# Fitting a minibinder to a MalT-like TPR domain

The chemical problem at this site was a mixed surface. The target, a MalT-like TPR region domain-containing protein from *Methanosarcina acetivorans*, presented helices on which aromatic and aliphatic side chains lay among charged ones. A binder had to cover greasy patches while leaving the neighbouring charges with either a partner or access to water.

Target sequence: MSRRLVDLTFRELMNASTLFEKGKYEKALEKLNKAEKLAEEAKSSDLLCRTLLHKGEVMDAMDKPGEALMLYEKALGISSNLFLNEPQDSSYQIYLYNSIGLIGKNLEDRDSFSAAEKSYERTNKYFDGMTQFHNLVISHFFPSFKLQFLC

The starting design was a 90-residue minibinder with three helices, which met the target mainly through helix 2.

Starting sequence: MEEEKKEALEMVEEYFDGKFKYADEREKEVKEAAKDDSEEDKEIIKFYFKEIRKDLKGMKQFLKFLVKYFFEKLKKSGGKLTPEEVLKKL

Predicted structure:
Amino acid sequence: MSRRLVDLTFRELMNASTLFEKGKYEKALEKLNKAEKLAEEAKSSDLLCRTLLHKGEVMDAMDKPGEALMLYEKALGISSNLFLNEPQDSSYQIYLYNSIGLIGKNLEDRDSFSAAEKSYERTNKYFDGMTQFHNLVISHFFPSFKLQFLC
Amino acid sequence: MEEEKKEALEMVEEYFDGKFKYADEREKEVKEAAKDDSEEDKEIIKFYFKEIRKDLKGMKQFLKFLVKYFFEKLKKSGGKLTPEEVLKKL
Repeated sequence: MSRRLVDLTFRELMNASTLFEKGKYEKALEKLNKAEKLAEEAKSSDLLCRTLLHKGEVMDAMDKPGEALMLYEKALGISSNLFLNEPQDSSYQIYLYNSIGLIGKNLEDRDSFSAAEKSYERTNKYFDGMTQFHNLVISHFFPSFKLQFLC
Repeated sequence: MEEEKKEALEMVEEYFDGKFKYADEREKEVKEAAKDDSEEDKEIIKFYFKEIRKDLKGMKQFLKFLVKYFFEKLKKSGGKLTPEEVLKKL
């Protein structure tokens, strides 16, 4: 039953979050592997994406940036599909932005800003619907690029 | 151009510092309202706000990347494009 699987996934994510804060990274990853299986059984792309982002952050903390990158890219693929199918869902936008940002930071931290640029450009071509949000965010930080949006 | 990039990045930090502060204040309010709730419900509240902060952090990282990407494109233009023209290419 998918509701029960969703509840179990949520609890594994909570447990992993607590372990991560205590620096118990391998135990946190064990919980996240369970959460990943539960999210897949629940057929919840939402929870799967959130779980993968958590796993990537654990791998970053364990100084495994290559493995973190693979997890962020998997999350990007899932969140991209969610966004393209339901672009009005704010959760899918958050997963998409987080995936792009984490990939960019990963590649930039490894002195590969050009790779980060290419990753962003591949993703950006699918998100014309993001342009309004994009322009709103940029206008706050570049006053000379005045854009007329209301919140 | 390095000055403008630093200023833009600082503005991003200040914007999200405000968002983090708001989340802290909101968490205090929710915790006070739930002070008599079960320990499980208190753990759920804690986790909820951790997830909000992760989302804020990710959004900040995305915007900081976008600022850097914009300035890199502006630099690669060799002065041939205005900031507005580069912005249209984002």

All structures and binding outcomes here were predicted by computation, and none was measured in an assay. Each round mutated the baseline, meaning the best binder up to that point, and was compared with it.

## Round 1: Phe47→Leu, Leu63→Glu and Glu72→Asp

With Phe47→Leu, Leu63→Glu and Glu72→Asp in helix 2, computed binding went down sharply. In the baseline, binder Phe47 lay against target Phe10, Leu13, Met14 and Ser17, and binder Leu63 against target Val137 and Phe141. Binder Glu72 touched target Phe113, close to the like charge of target Glu117.

The mutant could not be placed reliably on the target, so its contacts were unknown. Shrinking an aromatic residue or putting a carboxylate beside nonpolar groups could each have been costly, but this round could not separate them. The starting design remained the baseline.

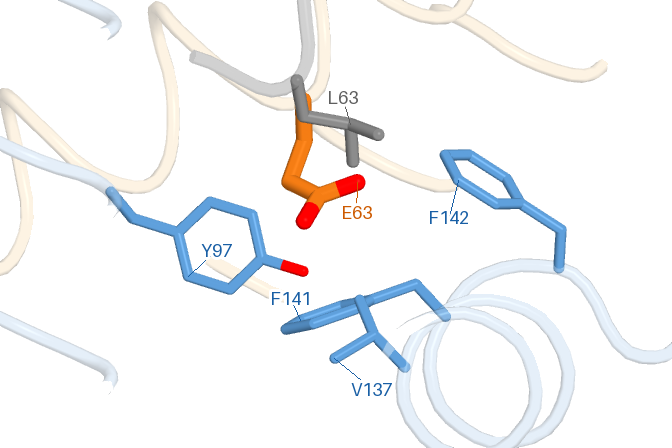
Leu63→Glu near target Tyr97, Val137, Phe141 and Phe142, with the old side chain gray, the new one orange and target residues blue. The close-ups each come from a single predicted structure, whose polar contacts are dashed; the description keeps to bonds found in a majority of the models.

## Round 2: Lys50→Arg

Lys50→Arg, in helix 2, outperformed the baseline in silico and was carried forward. The lysine had formed a salt bridge with target Glu21. The arginine still leaned on Glu21, but traded that bridge for hydrogen bonds to target Ser17 and Thr18. Its broad guanidinium group can donate to several acceptors at once, which probably suited these adjacent hydroxyl-bearing residues. Elsewhere, binder Leu90 gained a backbone hydrogen bond to target His134.

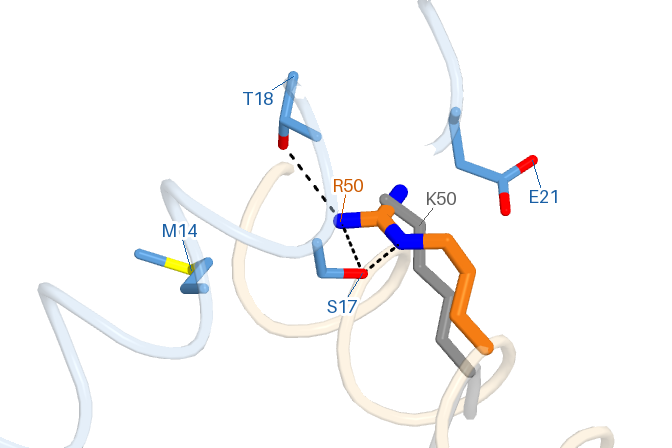
Lys50→Arg beside target Met14, Ser17, Thr18 and Glu21.

## Round 3: Glu51→Asp, Leu63→Phe and Lys76→Glu

The helix 2 mutations Glu51→Asp, Leu63→Phe and Lys76→Glu made the modelled interaction weaker and were dropped. The shorter binder Asp51 kept the salt bridge to target Arg50 but lost the hydrogen bond to target His54. Binder Phe63 covered target Val137 and Phe141, as leucine had. At binder position 76, a salt bridge with target Glu117 became a close approach of negative charges.

Binder Asp55 also lost its bridge to target Arg50, and binder Phe47 its contact with target Phe10. The poorer polar pairing was a plausible cause, although no mutation was isolated.

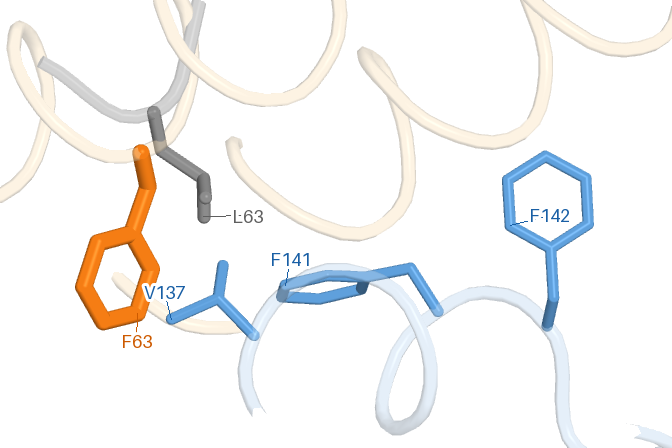
Leu63→Phe with target Val137, Phe141 and Phe142.

## Round 4: Lys54→Ile

After Lys54→Ile, the modelled interface deteriorated, so the lysine stayed. From helix 2 it had run alongside target His54 and formed a salt bridge with target Glu57. Isoleucine touched only Glu57, offering hydrocarbon to a charged residue. The position seemed to need lysine's reach, its charge or both.

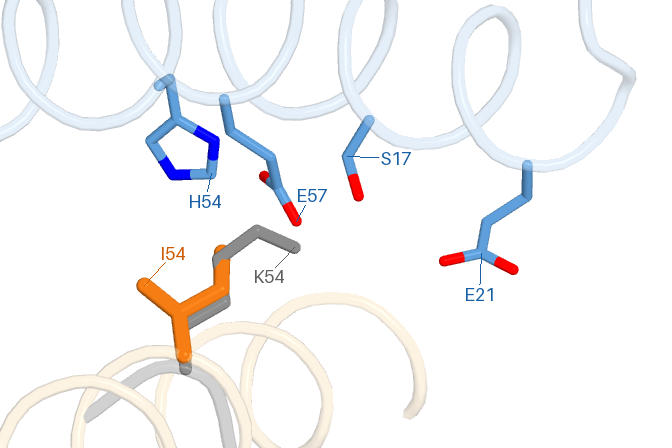
Lys54→Ile among target Ser17, Glu21, His54 and Glu57.

## Round 5: Glu4→Asp, Lys54→Asn and Leu87→Asp

Combining Glu4→Asp, Lys54→Asn and Leu87→Asp was expected to reduce affinity, and none was kept. Binder position 4, in helix 1, had no lasting contact before or after. Binder Asn54 only grazed target His54, Glu57 and Asn98, with no salt bridge. In helix 3, binder Leu87 had rested on target Ile138 and Lys146, whereas aspartate found no stable partner. Losing the bridge echoed round 4, though the lost helix 3 packing may have contributed.

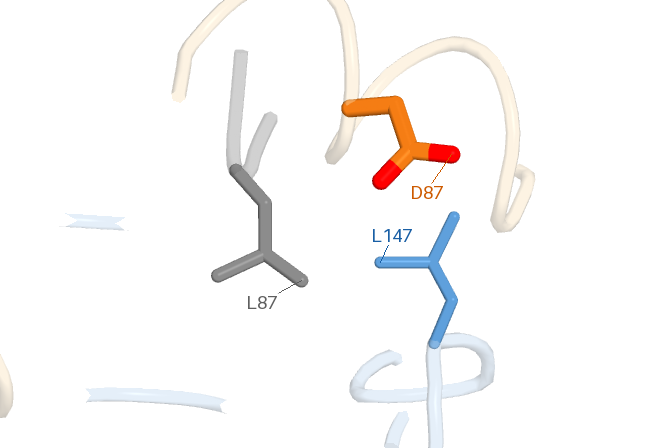
Leu87→Asp near target Leu147, with the old binder overlaid on the new pose.

## Round 6: Phe47→Leu

On its own, Phe47→Leu underperformed in silico by a wide margin and was discarded. Leucine still reached target Phe10 and Met14, but no longer Leu13 or Ser17. Nearby, binder Arg50 lost its hydrogen bond to target Ser17.

Hydrophobicity alone was apparently insufficient: the wide, flat ring seemed necessary to span this patch. This mutation could also have accounted for much of the decline in round 1.

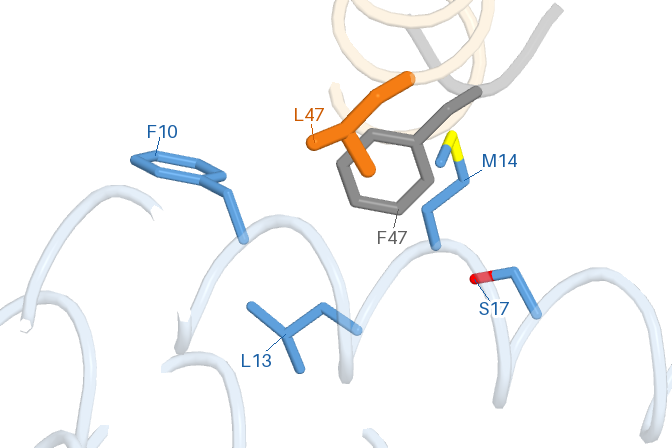
Phe47→Leu against target Phe10, Leu13, Met14 and Ser17.

## Round 7: Gln61→Leu

Computed binding went up with Gln61→Leu, which joined the baseline. The glutamine, in helix 2, had contacted only target Lys105. Leucine kept that contact and added target Gly101 and Leu102. Glycine leaves a hollow on a helix surface, and a branched nonpolar side chain probably filled it better than an amide. Binder Val12, Phe65 and Leu66 also gained nonpolar contacts, while the hydrogen bond from binder Leu90 to target His134 disappeared.

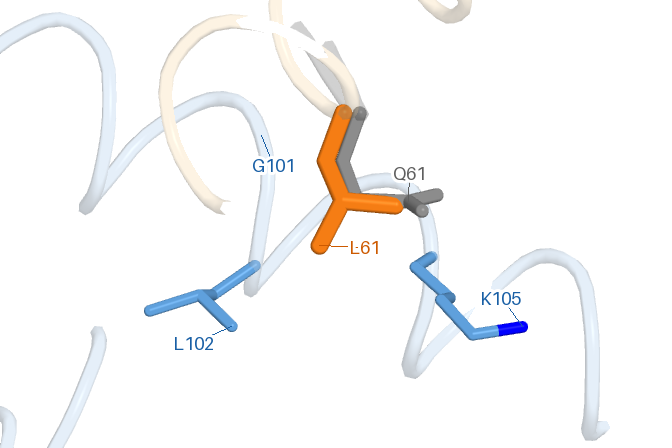
Gln61→Leu beside target Gly101, Leu102 and Lys105.

## Round 8: Phe62→Tyr

Phe62→Tyr left computed binding about level and was not adopted. Either ring, projecting from helix 2, lay against target Tyr97 and Ile100. Tyrosine replaced packing on target His134 with a hydrogen bond to it, while contacts elsewhere with target Phe142 and Phe149 were lost. A hydroxyl must give up water to bond at an interface, which may explain the lack of net benefit.

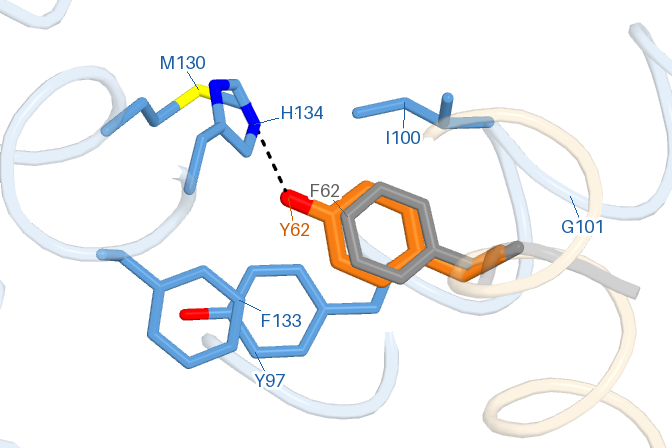
Phe62→Tyr with target Tyr97, Ile100, Phe133 and His134.

## Round 9: Leu63→Val

With Leu63→Val, the modelled interaction was about as strong as before, and the baseline stood. Leucine had been touching target Phe141 and Phe142, while valine touched target Val137 and Phe141. Binder Phe62 picked up target Phe133, but binder Leu66 lost target Ile138. The packing appeared able to rearrange around a smaller side chain at little cost.

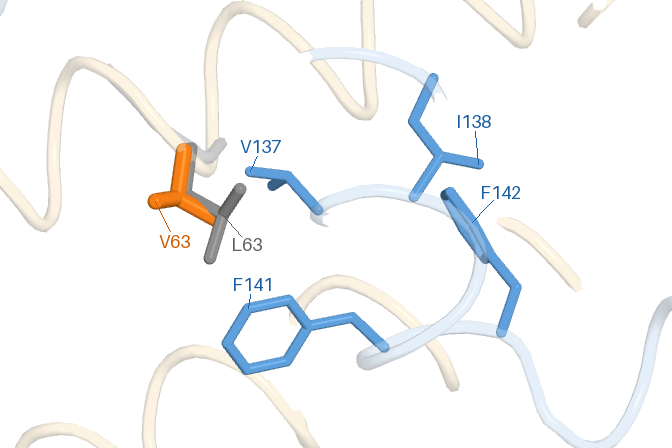
Leu63→Val near target Val137, Ile138, Phe141 and Phe142.

## Round 10: Glu7→Gly, Leu66→Ala and Lys76→Phe

Under Glu7→Gly, Leu66→Ala and Lys76→Phe, the modelled interface deteriorated greatly, and the set was rejected. Binder Glu7 had merely brushed target Gln148, although glycine could have loosened helix 1. In helix 2, binder Leu66 had spanned target Tyr120 and Ile138, and alanine reached only the latter. Binder Phe76 gave up the salt bridge to target Glu117 and found nothing in its place.

Binder Phe65 and Lys68 also lost packing, on target Ile100 and Glu108 respectively. A gap at binder position 66 was a reasonable suspect, but all three mutations could have mattered.

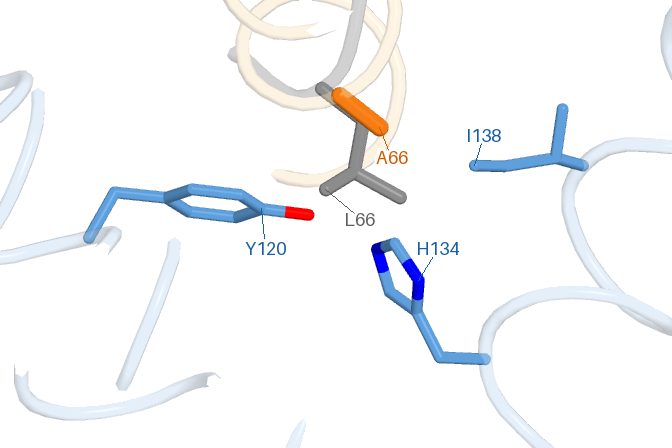
Leu66→Ala facing target Tyr120, His134 and Ile138.

## Round 11: Leu87→Trp

Leu87→Trp performed on a par with the baseline in silico, so leucine was retained. It had contacted target Ile138 and Lys146, with a backbone hydrogen bond to target Asn135. Tryptophan lay on target Ile138 and Phe145, while binder Phe70 lost its own contact with Phe145. The larger ring seemed mostly to redistribute existing packing.

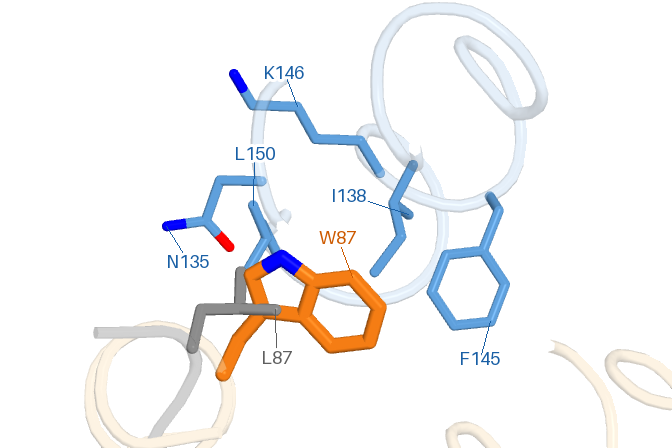
Leu87→Trp among target Asn135, Ile138, Phe145, Lys146 and Leu150.

## Round 12: Glu4→Asp, Ile44→Ala and Leu66→Lys

Together, Glu4→Asp, Ile44→Ala and Leu66→Lys made the modelled interaction much weaker, and the baseline was unchanged. Binder Asp4 exchanged contact with target Phe149 for a salt bridge to target Lys146. In helix 2, binder Ala44 scarcely reached target Met14, which isoleucine had covered. Binder Lys66 hydrogen-bonded to target Tyr120 and His134 but left target Ile138.

Those bonds may not have repaid the cost of pulling a charge out of water. As in round 10, replacing binder Leu66 coincided with lost packing by binder Phe65 and Lys68, though trimming position 44 was another possible cause of the decline.

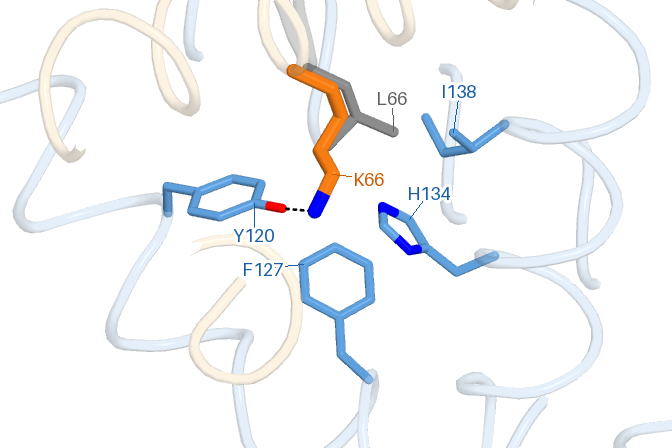
Leu66→Lys with target Tyr120, Phe127, His134 and Ile138.

## Round 13: Leu87→His, Lys89→Asp and Leu90→Phe

At the binder's C-terminus, Leu87→His, Lys89→Asp and Leu90→Phe were expected to leave affinity roughly unchanged and were not kept. Both leucines had contacted target Ile138 and made backbone hydrogen bonds to the target. Afterwards, binder His87 only skimmed target Thr131, binder Asp89 remained as marginal as the lysine, and binder Phe90 had no persistent contact. The binder also shifted on the target. That so much could change with so little effect suggested this end contributed little.

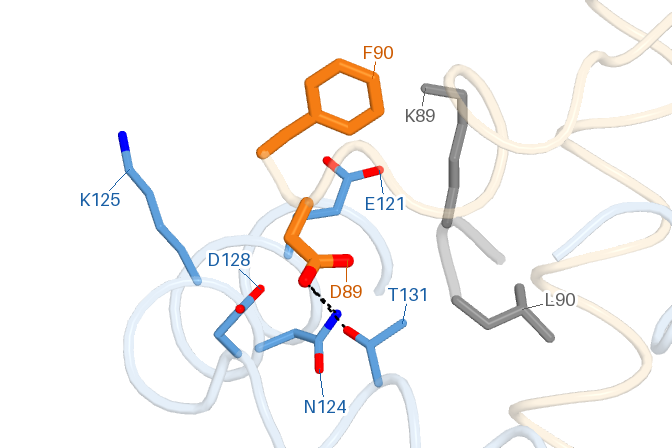
Leu90→Phe and Lys89→Asp near target Glu121, Asn124 and Thr131, with the old binder overlaid on the new pose.

## Round 14: Ala8→Ile, Met59→Leu and Glu72→Ser

Ala8→Ile, Met59→Leu and Glu72→Ser improved the modelled interface, and all entered the baseline. Binder position 8, in helix 1, touched target Phe145 before and after. In helix 2, binder Leu59 settled against target Tyr97, whereas methionine had made a backbone hydrogen bond to target Asn98. Binder Ser72 replaced a like-charge approach to target Glu117 with a hydrogen bond. Relieved repulsion and new packing were both credible explanations, and their shares could not be separated.

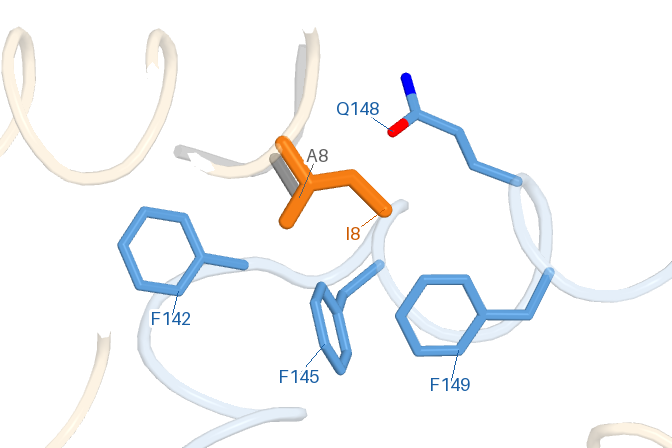
Ala8→Ile beside target Phe142, Phe145, Gln148 and Phe149.

## Round 15: Leu63→Lys, Phe65→Leu and Tyr69→Ile

With Leu63→Lys, Phe65→Leu and Tyr69→Ile in helix 2, computed binding went up, and the set was kept. Binder Leu63 had touched target Phe142, whereas lysine lay along target His140 and hydrogen-bonded to its backbone. Binder Leu65 retained target Gly104 and Tyr120 but gave up Ile100, Phe113 and Ala116. Binder Ile69 kept target Tyr120 and took over Phe113, shedding tyrosine's contacts with target Glu117 and Glu121, including a hydrogen bond to the latter.

Meanwhile, binder Leu59 and Phe62 gained target His140, and binder Leu66 gained target Val137. The smaller side chains may have let the helix seat differently, but the gain belonged to the combination.

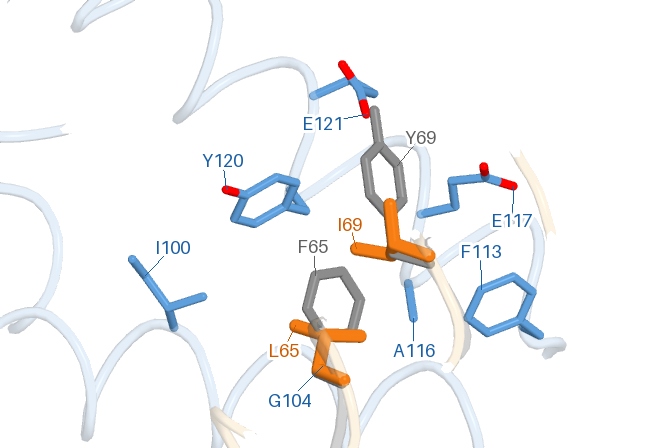
Phe65→Leu and Tyr69→Ile with target Gly104, Phe113, Glu117, Tyr120 and Glu121.

## The resulting design

The round 15 design was the best overall and far outperformed the start in silico. It carried Ala8→Ile, Lys50→Arg, Met59→Leu, Gln61→Leu, Leu63→Lys, Phe65→Leu, Tyr69→Ile and Glu72→Ser, and its interface was predicted with confidence.

Final sequence: MEEEKKEILEMVEEYFDGKFKYADEREKEVKEAAKDDSEEDKEIIKFYFREIRKDLKGLKLFKKLLVKIFFSKLKKSGGKLTPEEVLKKL

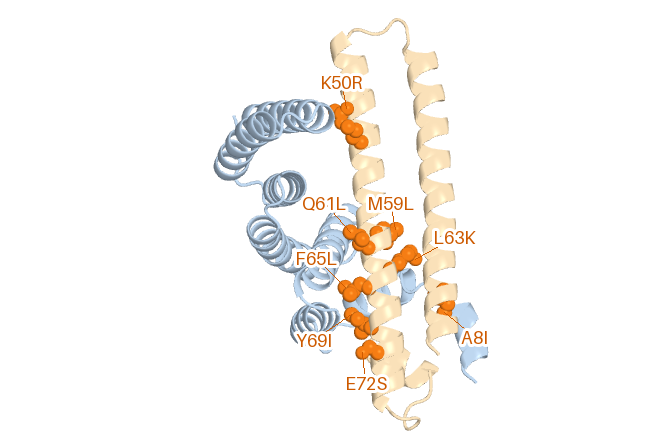
The whole final complex, with the target pale blue, the binder pale orange and side chains that differ from the start as orange spheres.

## What this target wants from a binder

The predictions favored an interface carried by helix 2, with the clearest evidence coming from single mutations. These supported an aromatic ring at binder position 47 across target Phe10, Leu13, Met14 and Ser17, and arginine at binder 50 for target Ser17 and Thr18. They also supported a long cation at binder 54 for target Glu57, and leucine at binder 61 over target Gly101 and Leu102.

Less directly, combined mutations favored aliphatic side chains at binder 44, 59, 65, 66 and 69, facing target Met14, Tyr97, Phe113 and Tyr120. They also favored glutamate at binder 51 for target Arg50 and His54, and serine at binder 72 with lysine at 76 around target Glu117. Binder position 63 and the C-terminus were more permissive, and binder 62 accepted phenylalanine or tyrosine.

The models argued against shrinking binder Phe47 or neutralizing binder Lys54 and, more tentatively, against a tiny or charged residue at binder 66 or acids near target Glu117. An added hydrogen bond or a larger ring did not by itself ensure stronger predicted binding.